An antibody aimed at this site on the FeoA-like domain-containing protein of a Lactobacillales ferrous iron transporter faces a mixed chemical surface. Nonpolar side chains from a helix and neighbouring strands lie beside arginines, aspartates and a proline-containing loop. The problem is to cover the greasy part without stripping water from a charge and leaving it unpaired.

The target sequence is: MKLLELKLKEEAVIKKVAHPDEQMNQRLLDLGFYAGGRVKMVLISPKKDPKAYEVRGTVIAIRNDDAKYIEVEVEE

The starting antibody Fv is: VH: QVQLVQSGAEVKKPGASVKVSCKASGYTSTGDYMNWVRQAPGQGLEWMGEISPSSGNTYYDEKFQGRVTMTRDTSISTAYMELSRLRSDDTAVYYCARSGFIVNSPRDYWGQGTTVTVSS VL: DIQMTQSPSFLSASVGDRVTITCRASQSISNFLAWYQQKPEKAPKRLIYKASTLQSGVPSRFSGSGSGTEFTLTISSLQPEDFATYYCQQVLSYPYTFGQGTKLEIK

A model of the two together, with the target as the first chain:
Amino acid sequence: MKLLELKLKEEAVIKKVAHPDEQMNQRLLDLGFYAGGRVKMVLISPKKDPKAYEVRGTVIAIRNDDAKYIEVEVEE
Amino acid sequence: QVQLVQSGAEVKKPGASVKVSCKASGYTSTGDYMNWVRQAPGQGLEWMGEISPSSGNTYYDEKFQGRVTMTRDTSISTAYMELSRLRSDDTAVYYCARSGFIVNSPRDYWGQGTTVTVSS
Amino acid sequence: DIQMTQSPSFLSASVGDRVTITCRASQSISNFLAWYQQKPEKAPKRLIYKASTLQSGVPSRFSGSGSGTEFTLTISSLQPEDFATYYCQQVLSYPYTFGQGTKLEIK
């Protein structure tokens, strides 16, 4: 499933990060969005865009136009 | 140094359109979003919308939906904002501003502003 | 839409005073708040982002605090060049709304 599809407070493991813009892809990796990394949905704005995620203890807001390239697997 | 240089002042009649350009010079990141903000005389700042440089996708404030079009030409590092069906209360200074890839980033660059005057 | 309400709308203070400007969001925006300074006929200049992180080159007399719905900009010792209008902006949710502004006059 895509990262932006997580429900509030839902945790997941990142499976794939493949932003088509190479610089933006590297920025995602540097922030902690990489395969095997853990992520949590922590805030969903009223318009549902952007959304905020906790990754490596930091809260980061990402626009859906960029977050749609991140795939995750929900932990049970 | 990053600079945002906007096109010159415009005087328009009601019902016309205006297209303001914003050219980035110096180092720029392809991930930085371009925002448009306006300010009517003696009034506060009003966010109009933004455009993604990589996808060209836009988000407009509902207040301007149907009248505003934001575009960019990445080959010349230039963003455009076009406002149609102008009326006198569209008289304002229009700013472009770059924000970072992540919403809460350290990058803050503003153009010098473009005065648009709408009068009969 | 998230509304941002600033208080006060006008403020008059003397050089050396401690000045506090408050910004309130209509719903939680976590720390996704910025503070701007605008002098007459100039583009805005961001002072603070992430509610409390000082922009590079901004004097240390400026500070920000708050999270959630209530935020404060503080100038610890007002200087003559701090005469300006101050805006908050939420940057969590589209549209990225500004507060109505606080005009600071120095007496």

Every structure and binding outcome here is a computational estimate, and none has been measured. Antibody residues carry the label VH or VL and are numbered sequentially along each chain, while unlabelled residues belong to the target.

At the start, CDR-H3 lies across the middle of the site, with VH F101 and VH I102 against the nonpolar patch and VH V103 hydrogen-bonded, backbone to backbone, with A61. The other VH loops meet R27, R63, D65 and D66, and VL covers the stretch from L43 to P50.

Trial 1 makes VH Y33E/I102N, and predicted affinity decreases sharply. In the starting design, VH Y33 rests on R63 and hydrogen-bonds to D66, while VH I102 covers L31 and I60. The variant cannot be placed reliably, so its contacts are unknown. A carboxylate near D66 and an amide against hydrocarbon are both plausible liabilities.

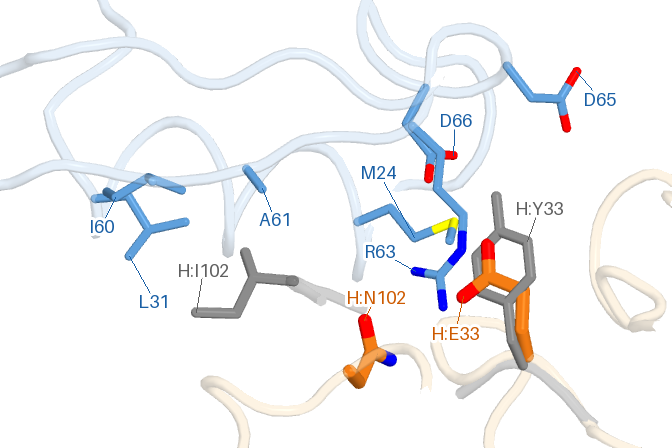
VH Y33E/I102N is overlaid on the earlier pose near L31, I60, R63 and D66, with old side chains gray, new ones orange and target residues blue. Here and below, any dashes link polar atoms that lie close in one sampled model; a bond that most other predictions lack is treated as absent in the text.

With VH F101Y/VL Y94R, trial 2 leaves predicted affinity about level. VH F101 lies against M24, R27, L28, L31 and D66, whereas the more polar tyrosine keeps only M24 and the backbone hydrogen bond to R63. VL R94 exchanges packing on D49 and P50 for a salt bridge to D49 and a backbone hydrogen bond to K47, but brings its positive charge close to R63. Gains and losses may cancel, and neither change is kept.

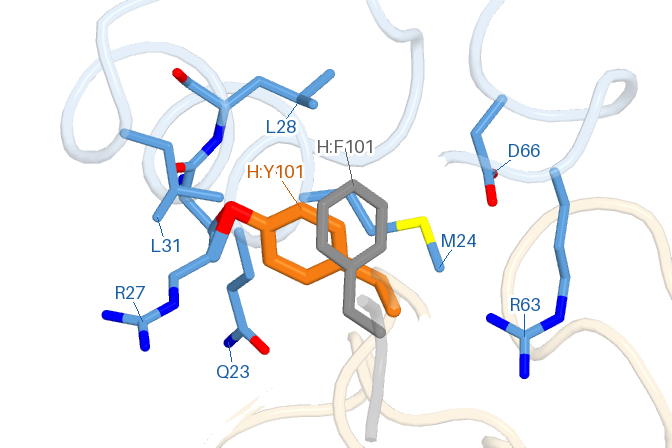
VH F101Y is shown among M24, R27, L28, L31, R63 and D66.

Trial 3 tries VH I102V/VL F32W, and predicted affinity is essentially unchanged. The shorter VH V102 still reaches L31 and I60. VL W32 keeps the phenylalanine's contacts with A52 and A61 and touches L43 in place of V59. One nonpolar arrangement seems to replace a comparable one, and the starting design stands.

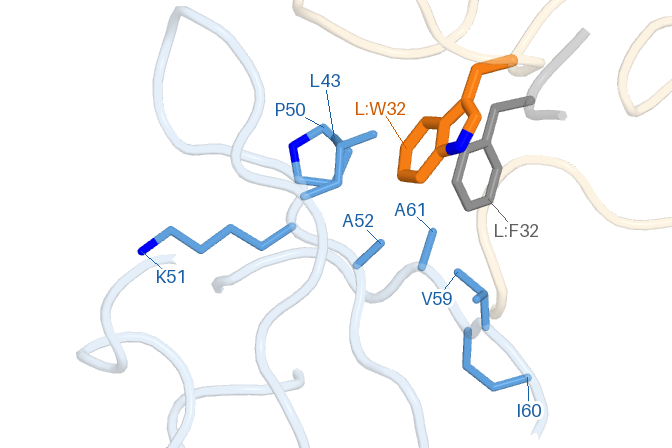
VL F32W is shown with L43, A52, V59 and A61.

In trial 4, VH V103I/VL F32Y increases predicted affinity. VH I103 keeps the valine's contacts with P50, A61 and R63, including the backbone bond to A61, while VL Y32 stays on A61 and moves from A52 and V59 to L43. Nearby, VH F101 gains I62, VL L92 gains P46, and VL Y94 trades its packing for a backbone hydrogen bond to K47. Isoleucine may fill the space better while retaining the branching that suits an extended backbone, but its effect cannot be separated from the tyrosine's. Both changes carry forward.

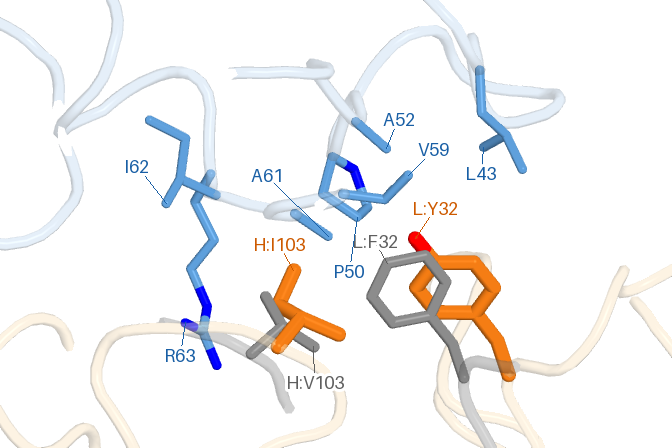
VH V103I/VL F32Y is shown beside L43, P50, A61, I62 and R63.

Trial 5 adds VH G100D/VL L92H, and predicted affinity increases. VH G100 only grazes R63 in the best design so far, whereas the aspartate forms a salt bridge with R27 and a backbone hydrogen bond to R63. VL H92 keeps the leucine's contacts with L43 and S45 but lets go of P46, and VH I103 now reaches I62. Pairing the charge on R27 is an attractive explanation, though the histidine may contribute too. Both join the best design so far.

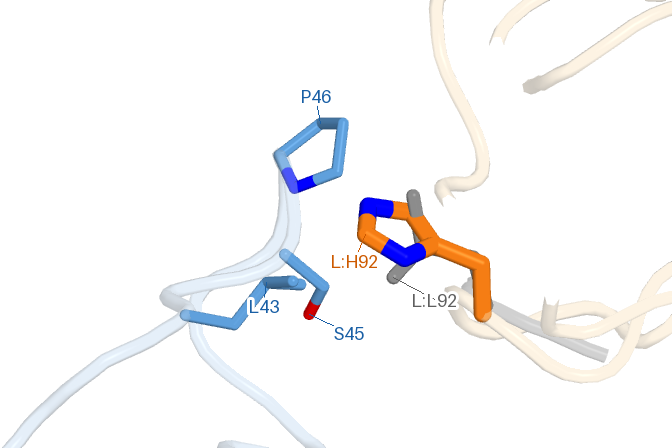
VL L92H is shown next to L43, S45 and P46.

Trial 6, VH T30N/Y33H, brings a large decrease in predicted affinity. VH T30 hydrogen-bonds to Q23, and VH Y33 lies against R63 and D66 while bonding to the latter. No dependable pose emerges for the variant. Histidine may be too short to stand in for tyrosine, or asparagine may upset the contact with Q23. The pair is dropped.

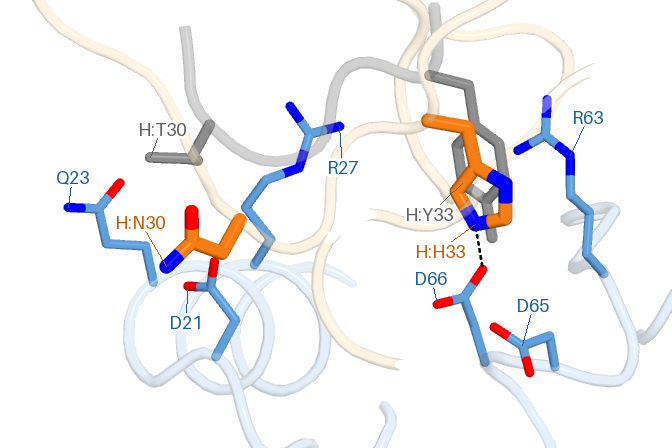
VH T30N/Y33H is shown with Q23, R27, R63 and D66.

Trial 7 restores starting residues with VH D100G/I103V, and predicted affinity decreases steeply. Glycine cannot form the salt bridge to R27, and valine offers less surface where VH I103 meets P50, A61, I62 and R63. Those losses are plausible costs, but they do not explain why the pose becomes uncertain, since the same VH sequence forms an interface in the starting design. VH D100 and VH I103 stay.

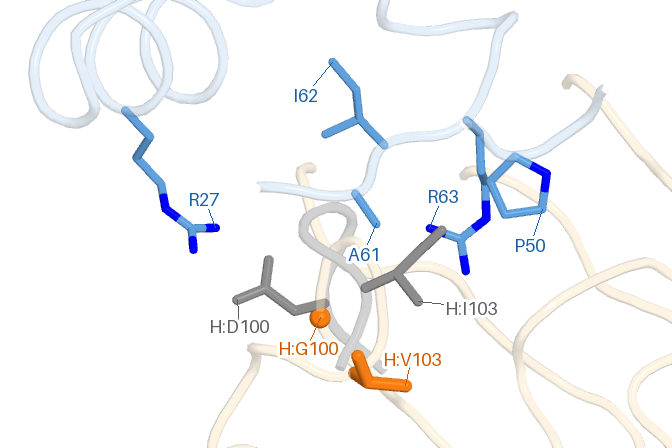
VH D100G/I103V is superimposed on the earlier pose, near R27, P50, A61, I62 and R63.

For VH G31V/VL S93L in trial 8, predicted affinity decreases greatly. VH G31 just brushes M24, and VL S93 sits against P46. Both changes add bulk where there may be little room, and replacing glycine also restricts the backbone. Without a trustworthy model of the complex, crowding remains a guess. Neither change is retained.

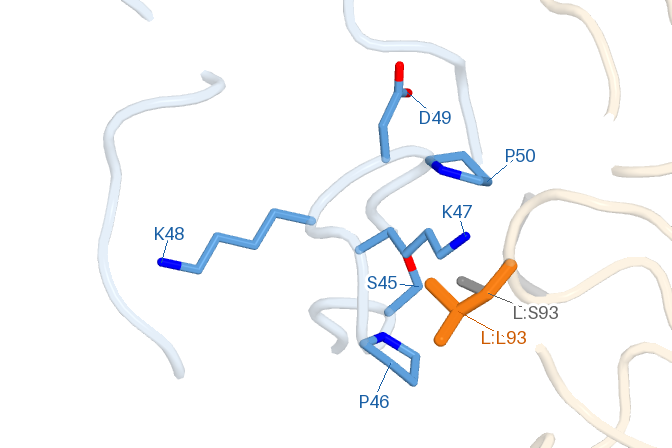
VL S93L is laid onto the earlier pose beside the target loop from S45 to P50.

Trial 9 makes VH N57D/I103V, with a large decrease in predicted affinity. VH N57 hydrogen-bonds to D65, and aspartate would replace its donor group with a negative charge facing another. Valine also trims the side chain lying against P50, A61, I62 and R63. Repulsion is a reasonable suspect, but the variant's placement is unresolved and either change could matter. Both are discarded.

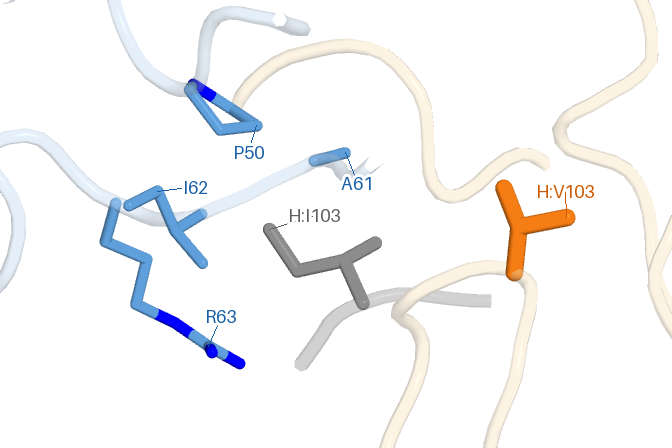
VH I103V is overlaid on the earlier pose with P50, A61, I62 and R63.

Trial 10 tests VL S93V alone, and predicted affinity decreases sharply. The serine touches P46, while valine touches both P46 and K47. Farther off, the hydrogen bonds from VH S52 to D65 and from the VH D100 backbone to R63 disappear, and VH I103 loses I62. A branched, nonpolar side chain against this loop may shift how the whole antibody sits, so added local contact need not help. Serine stays.

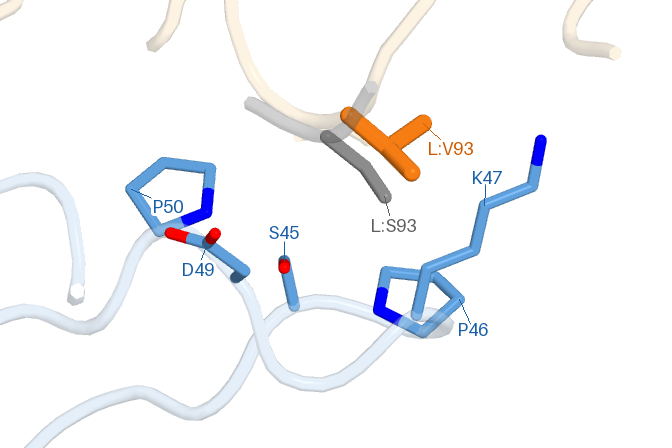
VL S93V is shown against S45, P46, K47, D49 and P50.

In trial 11, VH S55Y greatly decreases predicted affinity. The serine hydrogen-bonds to D65. Tyrosine also has a hydroxyl, but holds it much farther out on a bulky ring, probably too far for the same bond. The variant has no well-defined pose against which to check this, and it is set aside.

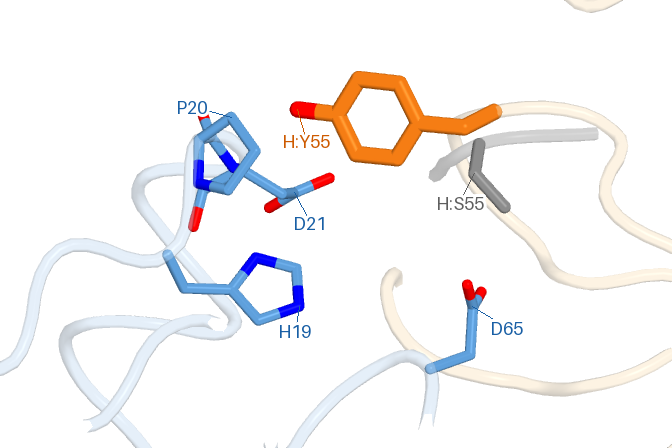
VH S55Y is shown near H19, P20, D21 and D65.

Trial 12 introduces VH I102L/VL H92M, and predicted affinity decreases. VH L102 keeps L31 but touches R27 in place of I60, while VL M92 keeps L43 and loses S45. VL Q27 also comes away from P46. Isoleucine and valine at VH 102 both span L31 and I60, which suggests that branching close to the backbone suits this spot, although methionine may share the blame. The best design so far is unchanged.

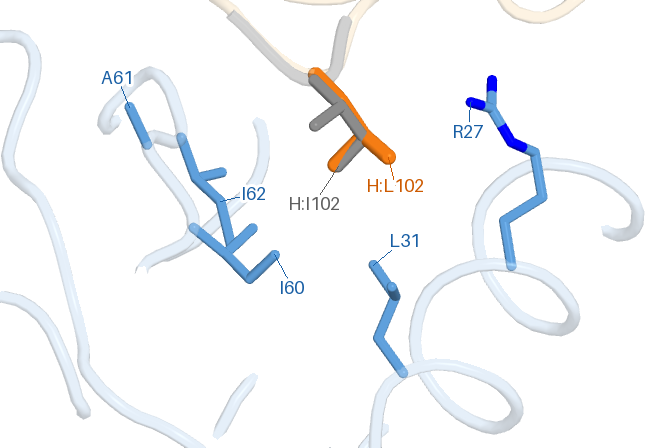
VH I102L is shown with R27, L31, I60, A61 and I62.

With VH D100G/VL V91G in trial 13, predicted affinity decreases steeply, and the binding geometry is left uncertain. The VH change removes the carboxylate paired with R27. VL V91 makes only glancing contact with P50, but glycine there could loosen CDR-L3. Either might account for the result, and neither goes forward.

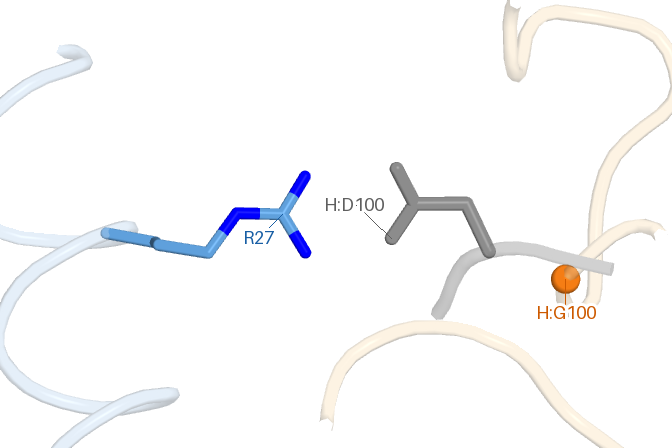
VH D100G is superimposed on the earlier pose beside R27.

Trial 14 combines VH Y33W/VL Y96F, and predicted affinity shows a large decrease. Tryptophan at VH 33 is bulkier beside R63 and lacks the tyrosine hydroxyl available to D66. Phenylalanine at VL 96 keeps a ring where tyrosine meets P50, but also loses a hydroxyl. No reliable pose is found, and both tyrosines remain. Every replacement of VH Y33 has accompanied a large decrease, which suggests that it matters, although each came with another change.

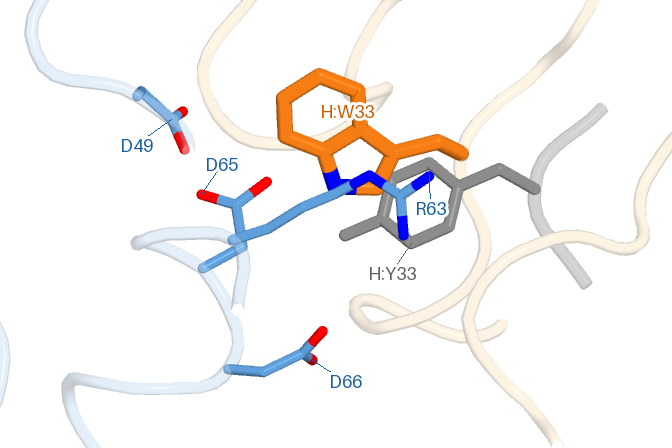
VH Y33W is shown among D49, R63, D65 and D66.

Trial 15 makes VL Q27R/Y96A, and predicted affinity decreases greatly. The original residues rest on the loop's prolines, VL Q27 on P46 and VL Y96 on P50. Alanine would probably leave P50 less covered, and arginine adds positive charge near a lysine-bearing loop. The modelled complex is too uncertain to distinguish these possibilities, and the pair is dropped.

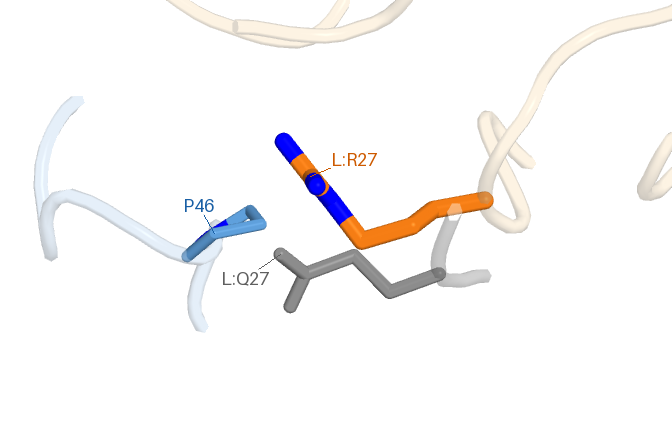
VL Q27R is shown next to P46.

Under VH S55N/VL Y32H in trial 16, predicted affinity decreases. VH N55 preserves the serine's hydrogen bond to D65, but VL H32 only skims L43, A52 and A61, where tyrosine sits firmly on L43 and A61. The VH S52 bond to D65 and the VH D100 backbone bond to R63 are also lost. A smaller, more polar ring may cover the nonpolar strands less well, though it is not tested alone. Neither change is kept.

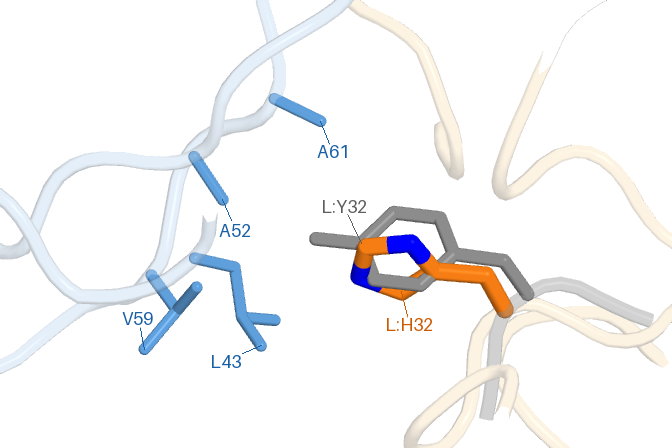
VL Y32H is shown facing L43, A52, V59 and A61.

Trial 17 tests VL Y96W alone, and predicted affinity increases. Tryptophan lies against P50 as tyrosine does, and its broader aromatic face may cover the proline ring better, although no new contact appears to explain the gain. The VH S52 bond to D65 and the VH D100 backbone bond to R63 vanish here too, so their loss alone is unlikely to explain trials 10 and 16. The change is kept.

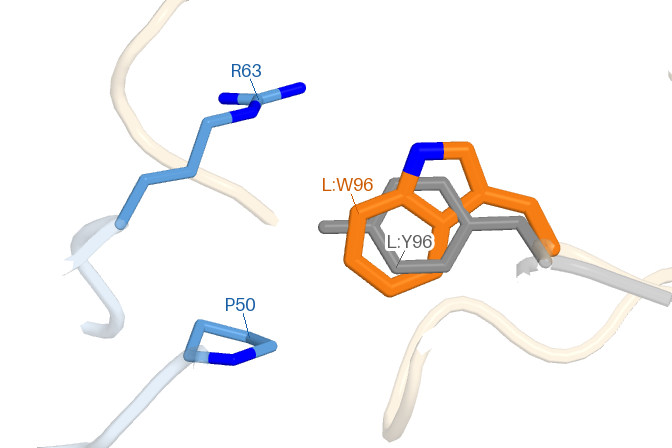
VL Y96W is shown with P50 and R63.

The best design overall carries VH G100D/V103I and VL F32Y/L92H/Y96W. Its predicted affinity is far higher than that of the starting design, and its interface is modelled with confidence.

Its sequence is: VH: QVQLVQSGAEVKKPGASVKVSCKASGYTSTGDYMNWVRQAPGQGLEWMGEISPSSGNTYYDEKFQGRVTMTRDTSISTAYMELSRLRSDDTAVYYCARSDFIINSPRDYWGQGTTVTVSS VL: DIQMTQSPSFLSASVGDRVTITCRASQSISNYLAWYQQKPEKAPKRLIYKASTLQSGVPSRFSGSGSGTEFTLTISSLQPEDFATYYCQQVHSYPWTFGQGTKLEIK

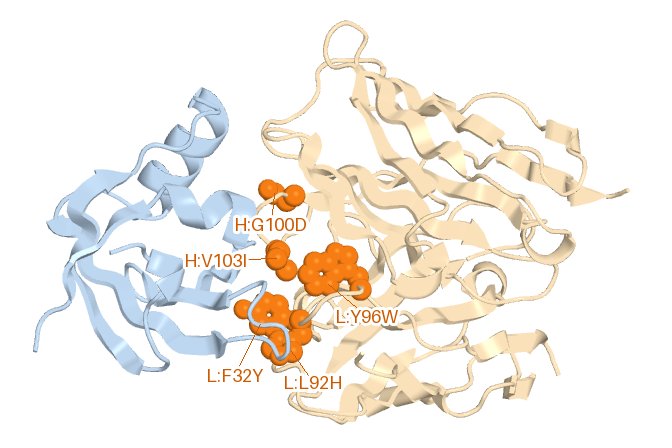
The whole final complex is shown with the target pale blue, the antibody pale orange and the side chains that differ from the start as orange spheres.

Against this target, the predictions favor a nonpolar CDR-H3 centre: phenylalanine at VH 101 against M24, R27 and L28, isoleucine or valine at VH 102 across L31 and I60, and isoleucine at VH 103 with its backbone bonded to A61. Around it they favor partners for the target's charges, with VH D100 at R27, VH E50 at R63, VH Y33 at D66, and small hydrogen-bond donors at VH 55 and VH 57 for D65. On the VL side, the preferred design puts tyrosine at VL 32 over L43 and A61, histidine at VL 92 along L43 and S45, serine at VL 93 beside P46, and tryptophan at VL 96 on P50.

The evidence is most direct for VH 55, VL 93 and VL 96, which are changed singly, while the rest is inferred from paired changes or contacts alone. The predictions argue against a large ring at VH 55 and branched nonpolar bulk at VL 93. More tentatively, they discourage replacing VH Y33, removing the charge at VH 100, facing D65 with an acid, and putting smaller or more polar groups where the antibody covers the strands and P50, as with VH N102, VL H32 and VL A96.